# Nanobody edits at the GOLD domain of SEC14-like protein 2

The target is the GOLD domain of human SEC14-like protein 2. Its site centres on a loop of aromatic and aliphatic residues, with arginines nearby.

Target sequence: KQQYEHSVQISRGSSHQVEYEILFPGCVLRWQFMSDGADVGFGIFLKTKMGERQRAGEMTEVLPNQRYNSHLVPEDGTLTCSDPGIYVLRFDNTYSFIHAKKVNFTVEV

Starting nanobody: QLQLVESGGGLVQAGGSMRLSCAASRNIIGYVMGWHRQAPGKQRELVAKIDSGGPNYADSVKGRFTISRDNTKNTVYLQMNSLKVEDTAVYYCAAESISTGEFYWGQGTQVTVSS

Folding the sequences together gives this model.
């Protein structure tokens, strides 16, 4: 499948977070994403508080945030979730001074 | 392709001053230059940037920090005055190409502010 199910524009200096509830240990998150024009940051976090949006530094890091050249080659991966909880896929453009990023992505649980 | 090397970090008492330098391996014209920092246990955050319209600062450092650039030396500076313990962090120089969006980090320099 060449089309992505979601698209987001992320302003310079900003990030975008998407939450997925994992009910049972051993569930697999699978993701694929690409960005237009330039790289984007990406990481996966586990929330430590119920209900409210958390900043990345307040959550447990499950997949370390890294920059990916997803404008050159689509990124995909899987994560086997050891703990139930709310997993947050975070697309990071906080480092950018001047460029917005468009990210197209698909997530399967 | 563009390398950035920070220098000038170290230990300083609260209320003191420190100047960071960032040397670029080639011409920095065409780039927005700036500084980020990462405190222990926190995410990296913008401190200051400088483009053709001049400097811009994070609210937490306005009035205390000054960014400047010397294009003839391919160098960017961060003058830090009235330092506080919460300014303790690794400071990273950064460059972003205006035309392409290519982004480069330096390796970082540690700044530790003691009370």
């Amino acid at each position: 499948k060449q089309q992505y199910e979601h698209s987001v524009q992320i302003s310079r200096g900003s990030s975008h977070q998407v939450e997925y509830e994992i009910l049972f240990p051993g569930c697999v998150l699978r993701w694929q994403f690409m960005s237009d024009g330039a790289d984007v940051g990406f990481g996966i976090f586990l929330k430590t508080k119920m209900g409210e949006r958390q900043r990345a530094g307040e959550m447990t890091e499950v997949l370390p945030n890294q920059r990916y050249n997803s404008h050159l080659v689509p990124e995909d991966g899987t994560l086997t979730c050891s703990d139930p909880g709310i997993y947050v896929l975070r697309f990071d453009n906080t480092y950018s001074f001047i460029h917005a990023k468009k990210v197209n992505f698909t997530v399967e649980v | 392709q563009l390398q950035l090397v920070e220098s000038g970090g170290g230990l300083v008492q609260a209320g003191g001053s420190m100047r960071l330098s960032c040397a670029a391996s080639r011409n920095i014209i065409g780039y927005v230059m700036g500084w980020h920092r990462q405190a222990p246990g926190k995410q990296r955050e913008l401190v200051a940037k400088i483009d053709s319209g001049g400097p811009n600062y994070a609210d937490s450092v306005k009035g205390r920090f000054t960014i400047s650039r010397d294009n003839t030396k391919n160098t960017v500076y961060l003058q830090m005055n009235s330092l506080k313990v919460e300014d303790t962090a690794v400071y990273y120089c950064a460059a972003e190409s205006i035309s392409t969006g290519e982004f480069y980090w330096g390796q970082g320099t540690q700044v530790t502010v003691s009370s």

Numbering runs sequentially along each chain and follows no antibody scheme. All structures and binding outcomes here are computed, not measured.

In the starting model, binder V32, H36, L46, K49, A94, E96 and F103 surround target F97, and CDR3 also reaches target R67, Y95, S96, I98 and H99. Each mutant is made from, and compared with, the best design so far, called the incumbent.

## The pocket around target F97

The first mutant combines G34I, E96V and G101W. Binder E96 hydrogen-bonds to target S96 and the backbone of target F97 and I98. Binder G34 grazes target F97, and binder G101 grazes target A38 and H99. Once these edits are introduced, the nanobody becomes a far weaker predicted binder, with no reliable pose. Valine cannot make the glutamate's hydrogen bonds, though added bulk at either glycine could also be responsible.

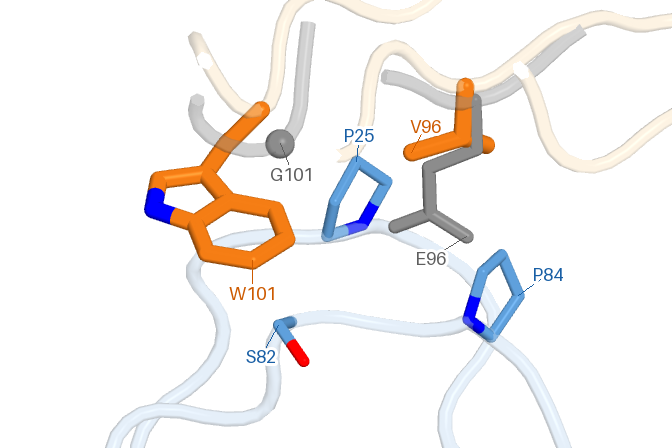
E96V and G101W near target P25, S82 and P84, with the old binder overlaid on the new pose (old side chains gray, new orange, target blue). Throughout, dashed lines are the polar contacts of just the one model drawn; the text counts only contacts that most of the models share.

K49F and E96M replace two charged binder residues that both lie against target F97 and hydrogen-bond to its backbone. The predicted effect on target engagement is a large reduction. No dependable pose emerges. The loop may need polar partners for its backbone despite its hydrophobic side chains.

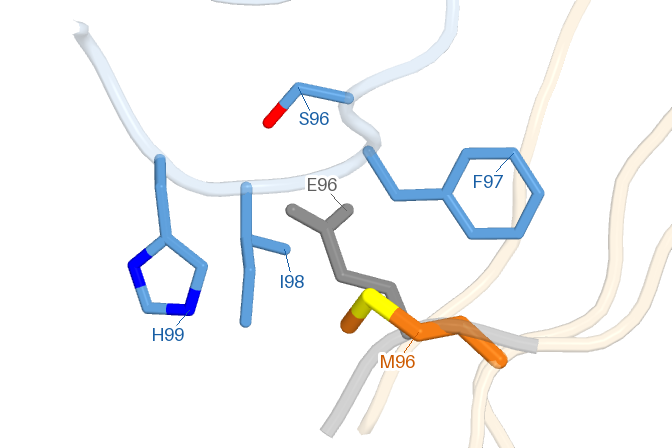
E96M with target S96, F97, I98 and H99.

F103A removes a CDR3 ring that rests on target R67, Y95 and F97. When it is introduced into the incumbent, predicted binding declines sharply. The pose is uncertain, but alanine probably gives up the ring's packing and supplies nothing in return.

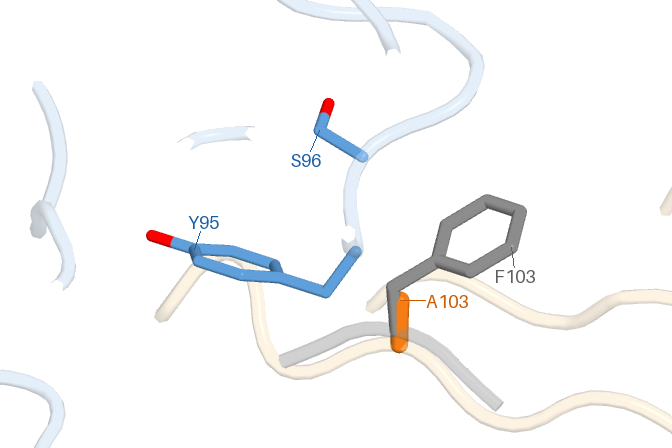
F103A near target Y95 and S96, with the old binder overlaid on the new pose.

The next mutant carries V32Y, K49W and I98T. Binder V32 contacts target F97 and I98, binder K49 contacts target F97, and binder I98 meets the target's own I98. With these edits, the nanobody becomes a weaker predicted binder and cannot be placed with confidence. Larger rings may crowd target F97, or threonine may weaken the hydrophobic contact.

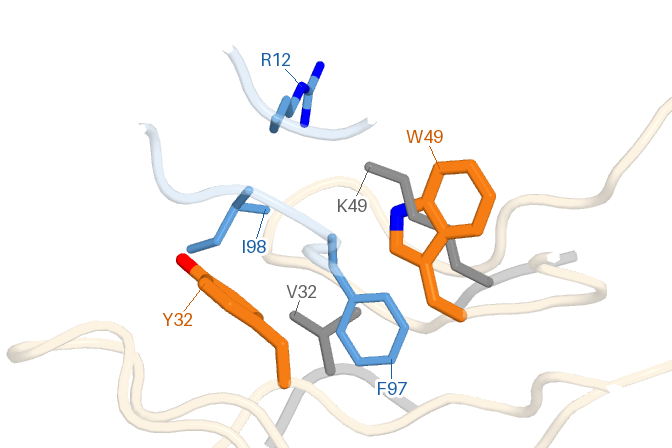
V32Y and K49W with target R12, F97 and I98.

## CDR3 beside target A38 and R67, and the edge of CDR1

G101P and F103D alter the binder glycine that skims target A38 and H99 and the ring lying on target R67, Y95 and F97. Predicted target engagement improves, and this mutant becomes the incumbent. Binder P101 now sits against target A38, and binder D103 forms a salt bridge with target R67. Unlike alanine, aspartate offers a charge pair in exchange for the ring, while proline may stiffen CDR3. Their contributions are not separated here.

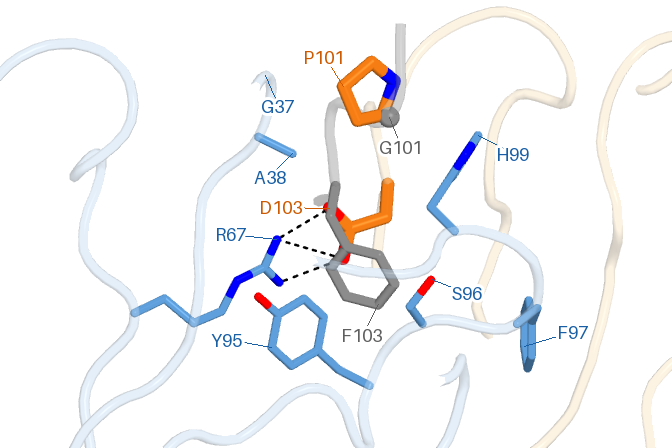
F103D and G101P with target A38, R67, Y95, F97 and H99.

M33T shortens a CDR1 residue that only brushes target F97. When it enters the incumbent, predicted binding improves slightly, and the edit is kept. Threonine makes the same marginal contact, so the contacts do not explain the gain.

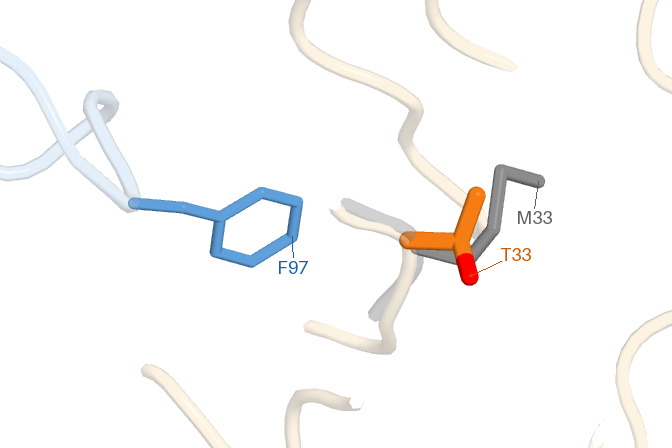
M33T with target F97.

## CDR3 along target I98 and H99

S97Y and S99T both lie in CDR3, where S97 makes a backbone hydrogen bond to target H99 and binder S99 has no lasting contact. Once they are introduced, the nanobody is predicted to bind neither more tightly nor more weakly, and the incumbent stays. Binder Y97 keeps the bond, which needs no particular side chain. Target H99 also gains a backbone bond from binder I98, packing from binder P101 and a light touch from binder T99, without evident benefit.

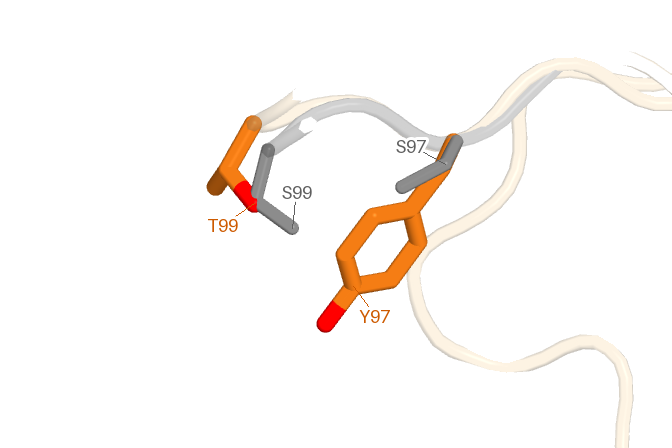
S97Y and S99T, with no target residue close enough to draw.

Another mutant joins S97Y and S99T with I98Y, replacing a binder isoleucine that rests on target I98. Computed engagement is comparable to that of the incumbent, which is retained. Binder Y98 preserves the packing and makes a backbone bond to target H99, while binder Y97 only grazes the loop. Either side chain appears adequate at binder position 98.

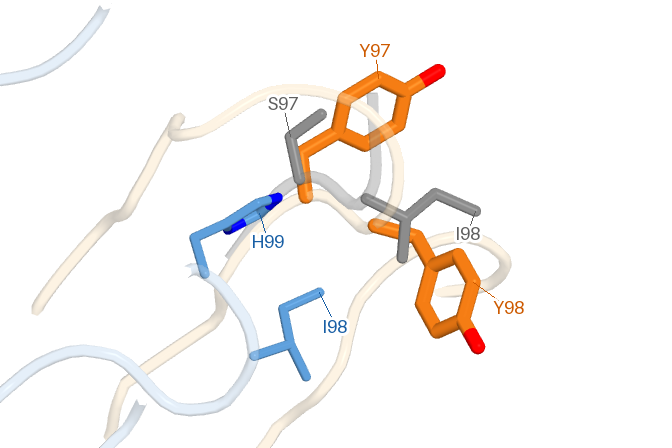
I98Y and S97Y with target I98 and H99.

S97Y and S99T next accompany G30D, at a CDR1 position with no persistent target contact. When all three are introduced, predicted binding improves slightly, and they are carried forward. The contacts with target H99 match those of the pair alone. That comparison points to G30D, yet binder D30 makes no steady contact either, so any effect is presumably indirect.

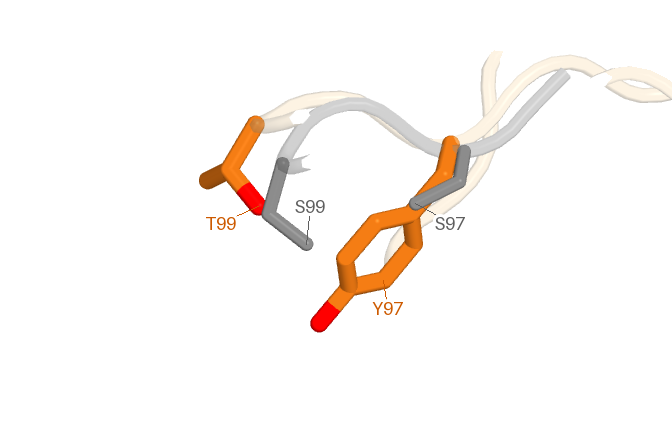
S97Y and S99T in the mutant carrying G30D, with no target residue close enough to draw.

T33M and P101G restore two starting residues. Binder T33 skims target F97, and binder P101 lies against target A38 and H99. Once both revert, the nanobody becomes a far weaker predicted binder. Binder G101 makes a backbone bond to target H99, but binder E96 loses its packing on target S96 and H99 and its bond to the target I98 backbone. A more flexible CDR3 could explain these losses.

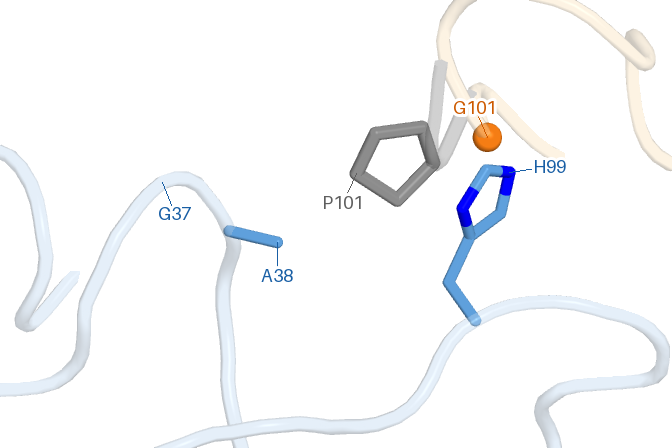
P101G with target G37, A38 and H99.

I98Y is now paired with E102V. Binder I98 contacts target I98 and makes a backbone bond to target H99, whereas binder E102 has no stable partner. The predicted effect on engagement is a slight improvement, giving a new incumbent. Binder Y98 keeps both interactions, and binder V102 still lacks a partner. Binder D103 is no longer close to the like-charged target D39, and binder E96 stops packing against target F97. Reduced repulsion may help, but neither edit is isolated in this background.

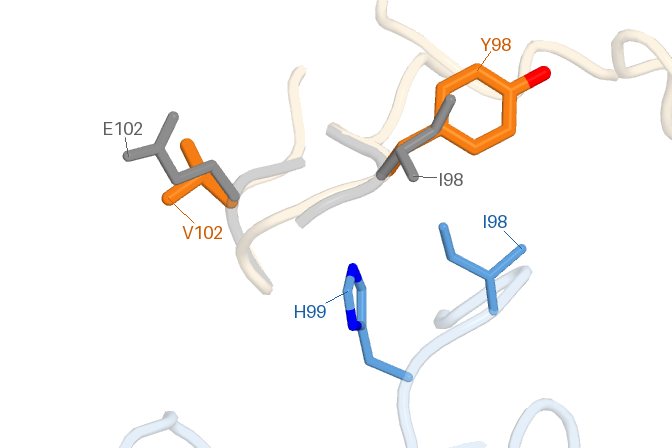
I98Y and E102V with target I98 and H99.

## The polar contacts at target R67 and S96

Y97S, P101F and D103S change three CDR3 residues. Binder Y97 now only brushes target I98 and H99, binder P101 rests on target A38 and H99, and binder D103 pairs with target R67. When the edits enter the incumbent, predicted binding declines steeply and no trustworthy pose remains. Losing the salt bridge and the proline's constraint together is a plausible cause.

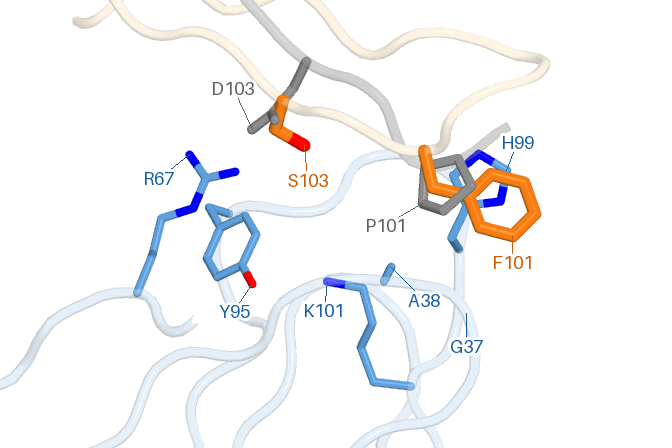
P101F and D103S with target A38, R67, Y95, H99 and K101.

E96Y and D103Q remove the binder carboxylates that hold the target loop around S96 and pair with target R67, respectively. With both in place, the nanobody becomes a much weaker predicted binder, and its placement is unreliable. Glutamine cannot form a salt bridge, and tyrosine is unlikely to reproduce the glutamate's hydrogen bonds.

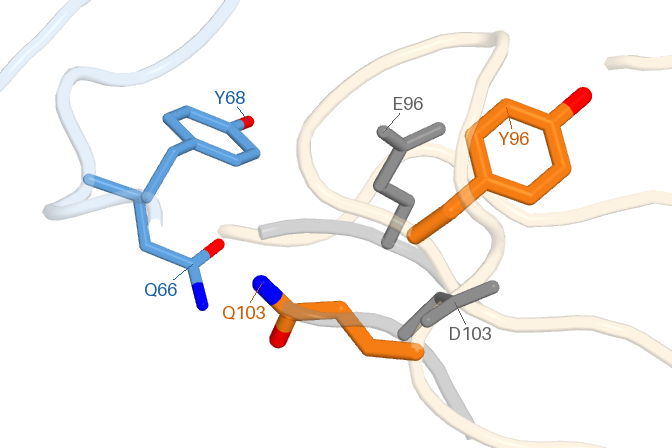
E96Y and D103Q near target Q66 and Y68, with the old binder overlaid on the new pose.

V32D, E96N and D103E alter the same two acids and the binder valine touching target F97 and I98. Modelled engagement is greatly reduced, with no convincing pose. A charge beside hydrophobic residues could be costly, as could the changed reach of the two polar side chains.

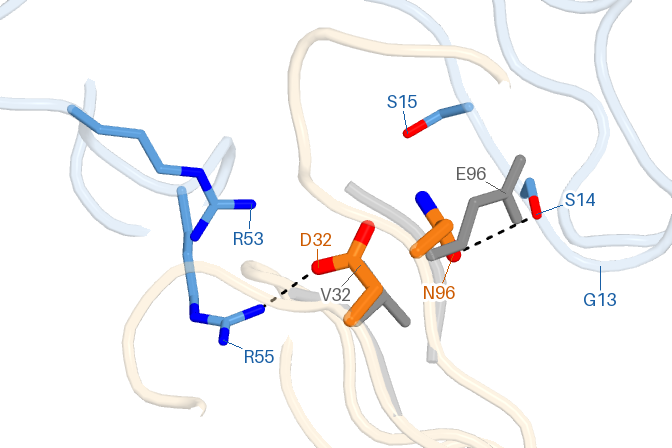
E96N and V32D near target G13, S14, S15, R53 and R55, with the old binder overlaid on the new pose.

## Binder positions facing target F97 and A38

T33M and P101F replace the binder threonine that grazes target F97 and the proline against target A38 and H99. When they are introduced, predicted binding falls sharply, and the pose is unresolved. Phenylalanine lacks proline's backbone restraint and may be too large for this spot.

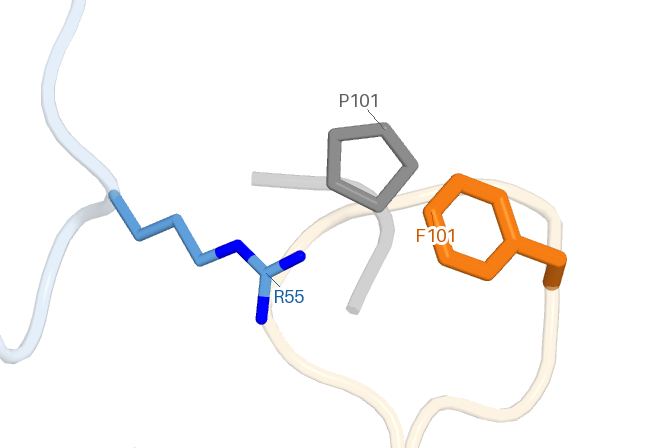
P101F near target R55, with the old binder overlaid on the new pose.

T33M alone changes only that glancing contact with target F97. Once it is introduced, the nanobody is neither a tighter nor a weaker predicted binder, and the incumbent keeps T33. Methionine touches target F97 just as lightly, while binder Y98 loses its backbone bond to target H99 and binder D103 again approaches target D39. Binder position 33 thus seems to matter little, implicating P101G and P101F in the large losses seen alongside T33M.

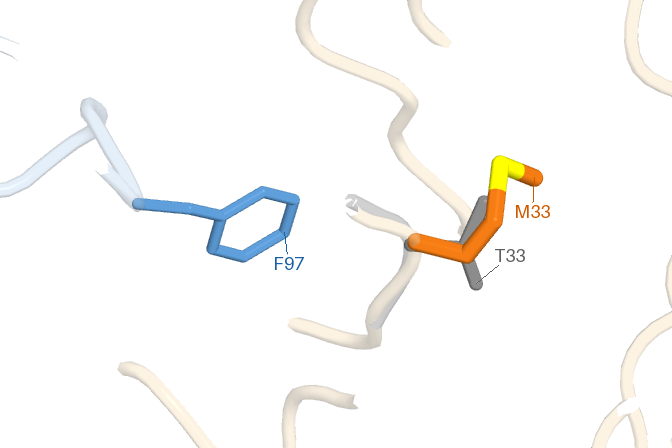
T33M with target F97.

The next mutant combines G34V, A94V and Y98H. Binder G34 skims target F97, binder A94 sits against it, and binder Y98 engages target I98 and H99. The predicted effect on engagement is a large reduction, without a reliable pose. The valines may fill space that target F97 needs, although the histidine could contribute.

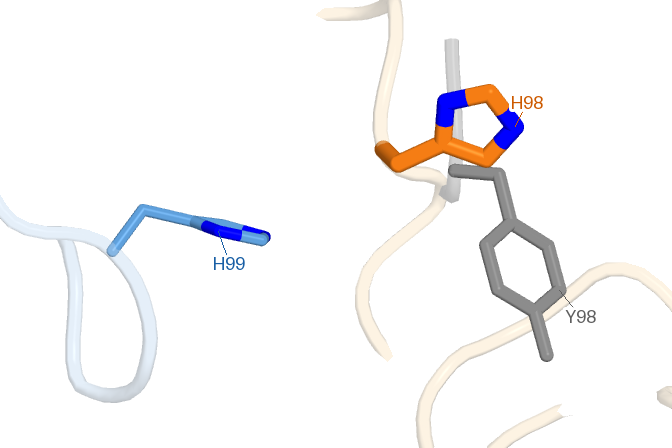
Y98H near target H99, with the old binder overlaid on the new pose.

## CDR2 and CDR3 around the target loop

K49V, Y98W and D103Q change the binder's partners for target F97, I98 and R67, respectively. When they enter the incumbent, predicted binding declines markedly, and the nanobody has no well-defined placement. Valine removes a positive charge near target R12, but any relief is probably outweighed by the lost hydrogen bond to the target F97 backbone, the lost salt bridge or tryptophan's bulk.

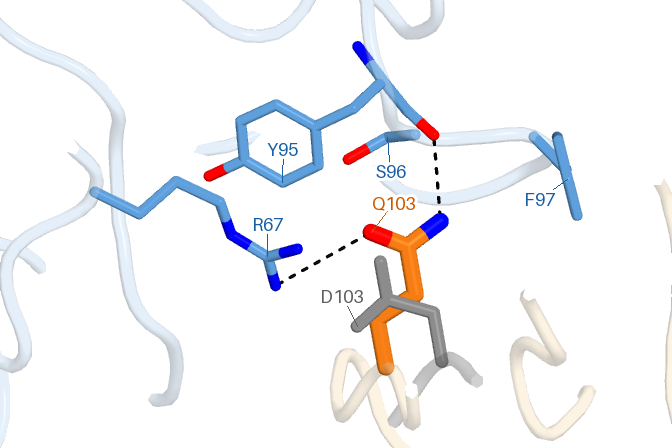
D103Q with target R67, Y95, S96 and F97.

N56D and P101G alter a CDR2 residue with no sustained contact and the binder proline on target A38 and H99. Once they are introduced, the nanobody becomes a far weaker predicted binder. Binder G101 merely grazes target H99. Binder E96 gains packing on target F97 but loses the same contacts with target S96, I98 and H99 as in the earlier P101G mutant. The repetition suggests that proline helps position the glutamate.

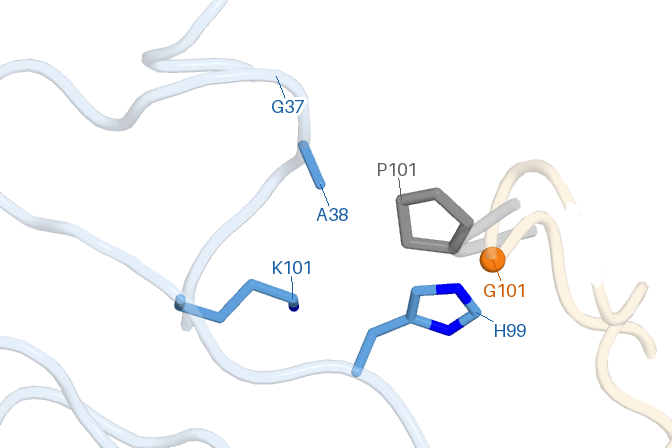
P101G with target G37, A38, H99 and K101.

## The whole interface

The best design carries G30D, M33T, S97Y, I98Y, S99T, G101P, E102V and F103D. Its predicted binding is far better than that of the start, although its modelled interface is only moderately confident.

Final nanobody: QLQLVESGGGLVQAGGSMRLSCAASRNIIDYVTGWHRQAPGKQRELVAKIDSGGPNYADSVKGRFTISRDNTKNTVYLQMNSLKVEDTAVYYCAAEYYTTPVDYWGQGTQVTVSS

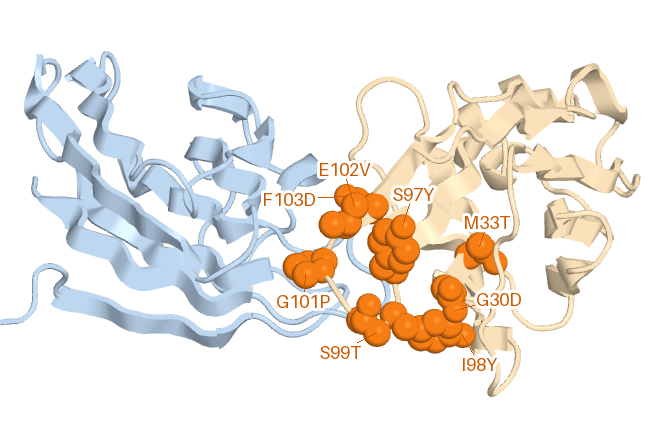
The final complex, with the target pale blue, the binder pale orange and side chains that differ from the start as orange spheres.

The predictions favor a binder that encloses target F97 while hydrogen-bonding to the backbone around it. Binder V32, H36, L46, K49 and A94 form the enclosure, and binder K49 and E96 supply backbone partners. Every mutant that alters binder V32, G34, K49, A94 or E96 fares worse, though always with other edits present. The safer choice is to keep the first two and A94 compact and nonpolar, and to retain the lysine and glutamate.

Elsewhere in CDR3, the predictions favor proline at 101 over glycine or phenylalanine. Binder position 103 appears to need a side chain that engages target R67: phenylalanine does so by packing, and aspartate, in the best design, by charge, whereas alanine is costly. Isoleucine or tyrosine at binder position 98 covers target I98, and binder positions 30, 33, 97, 99 and 102 offer at most small predicted gains. The changes to avoid are crowding target F97, stripping the loop of its polar partners and loosening CDR3.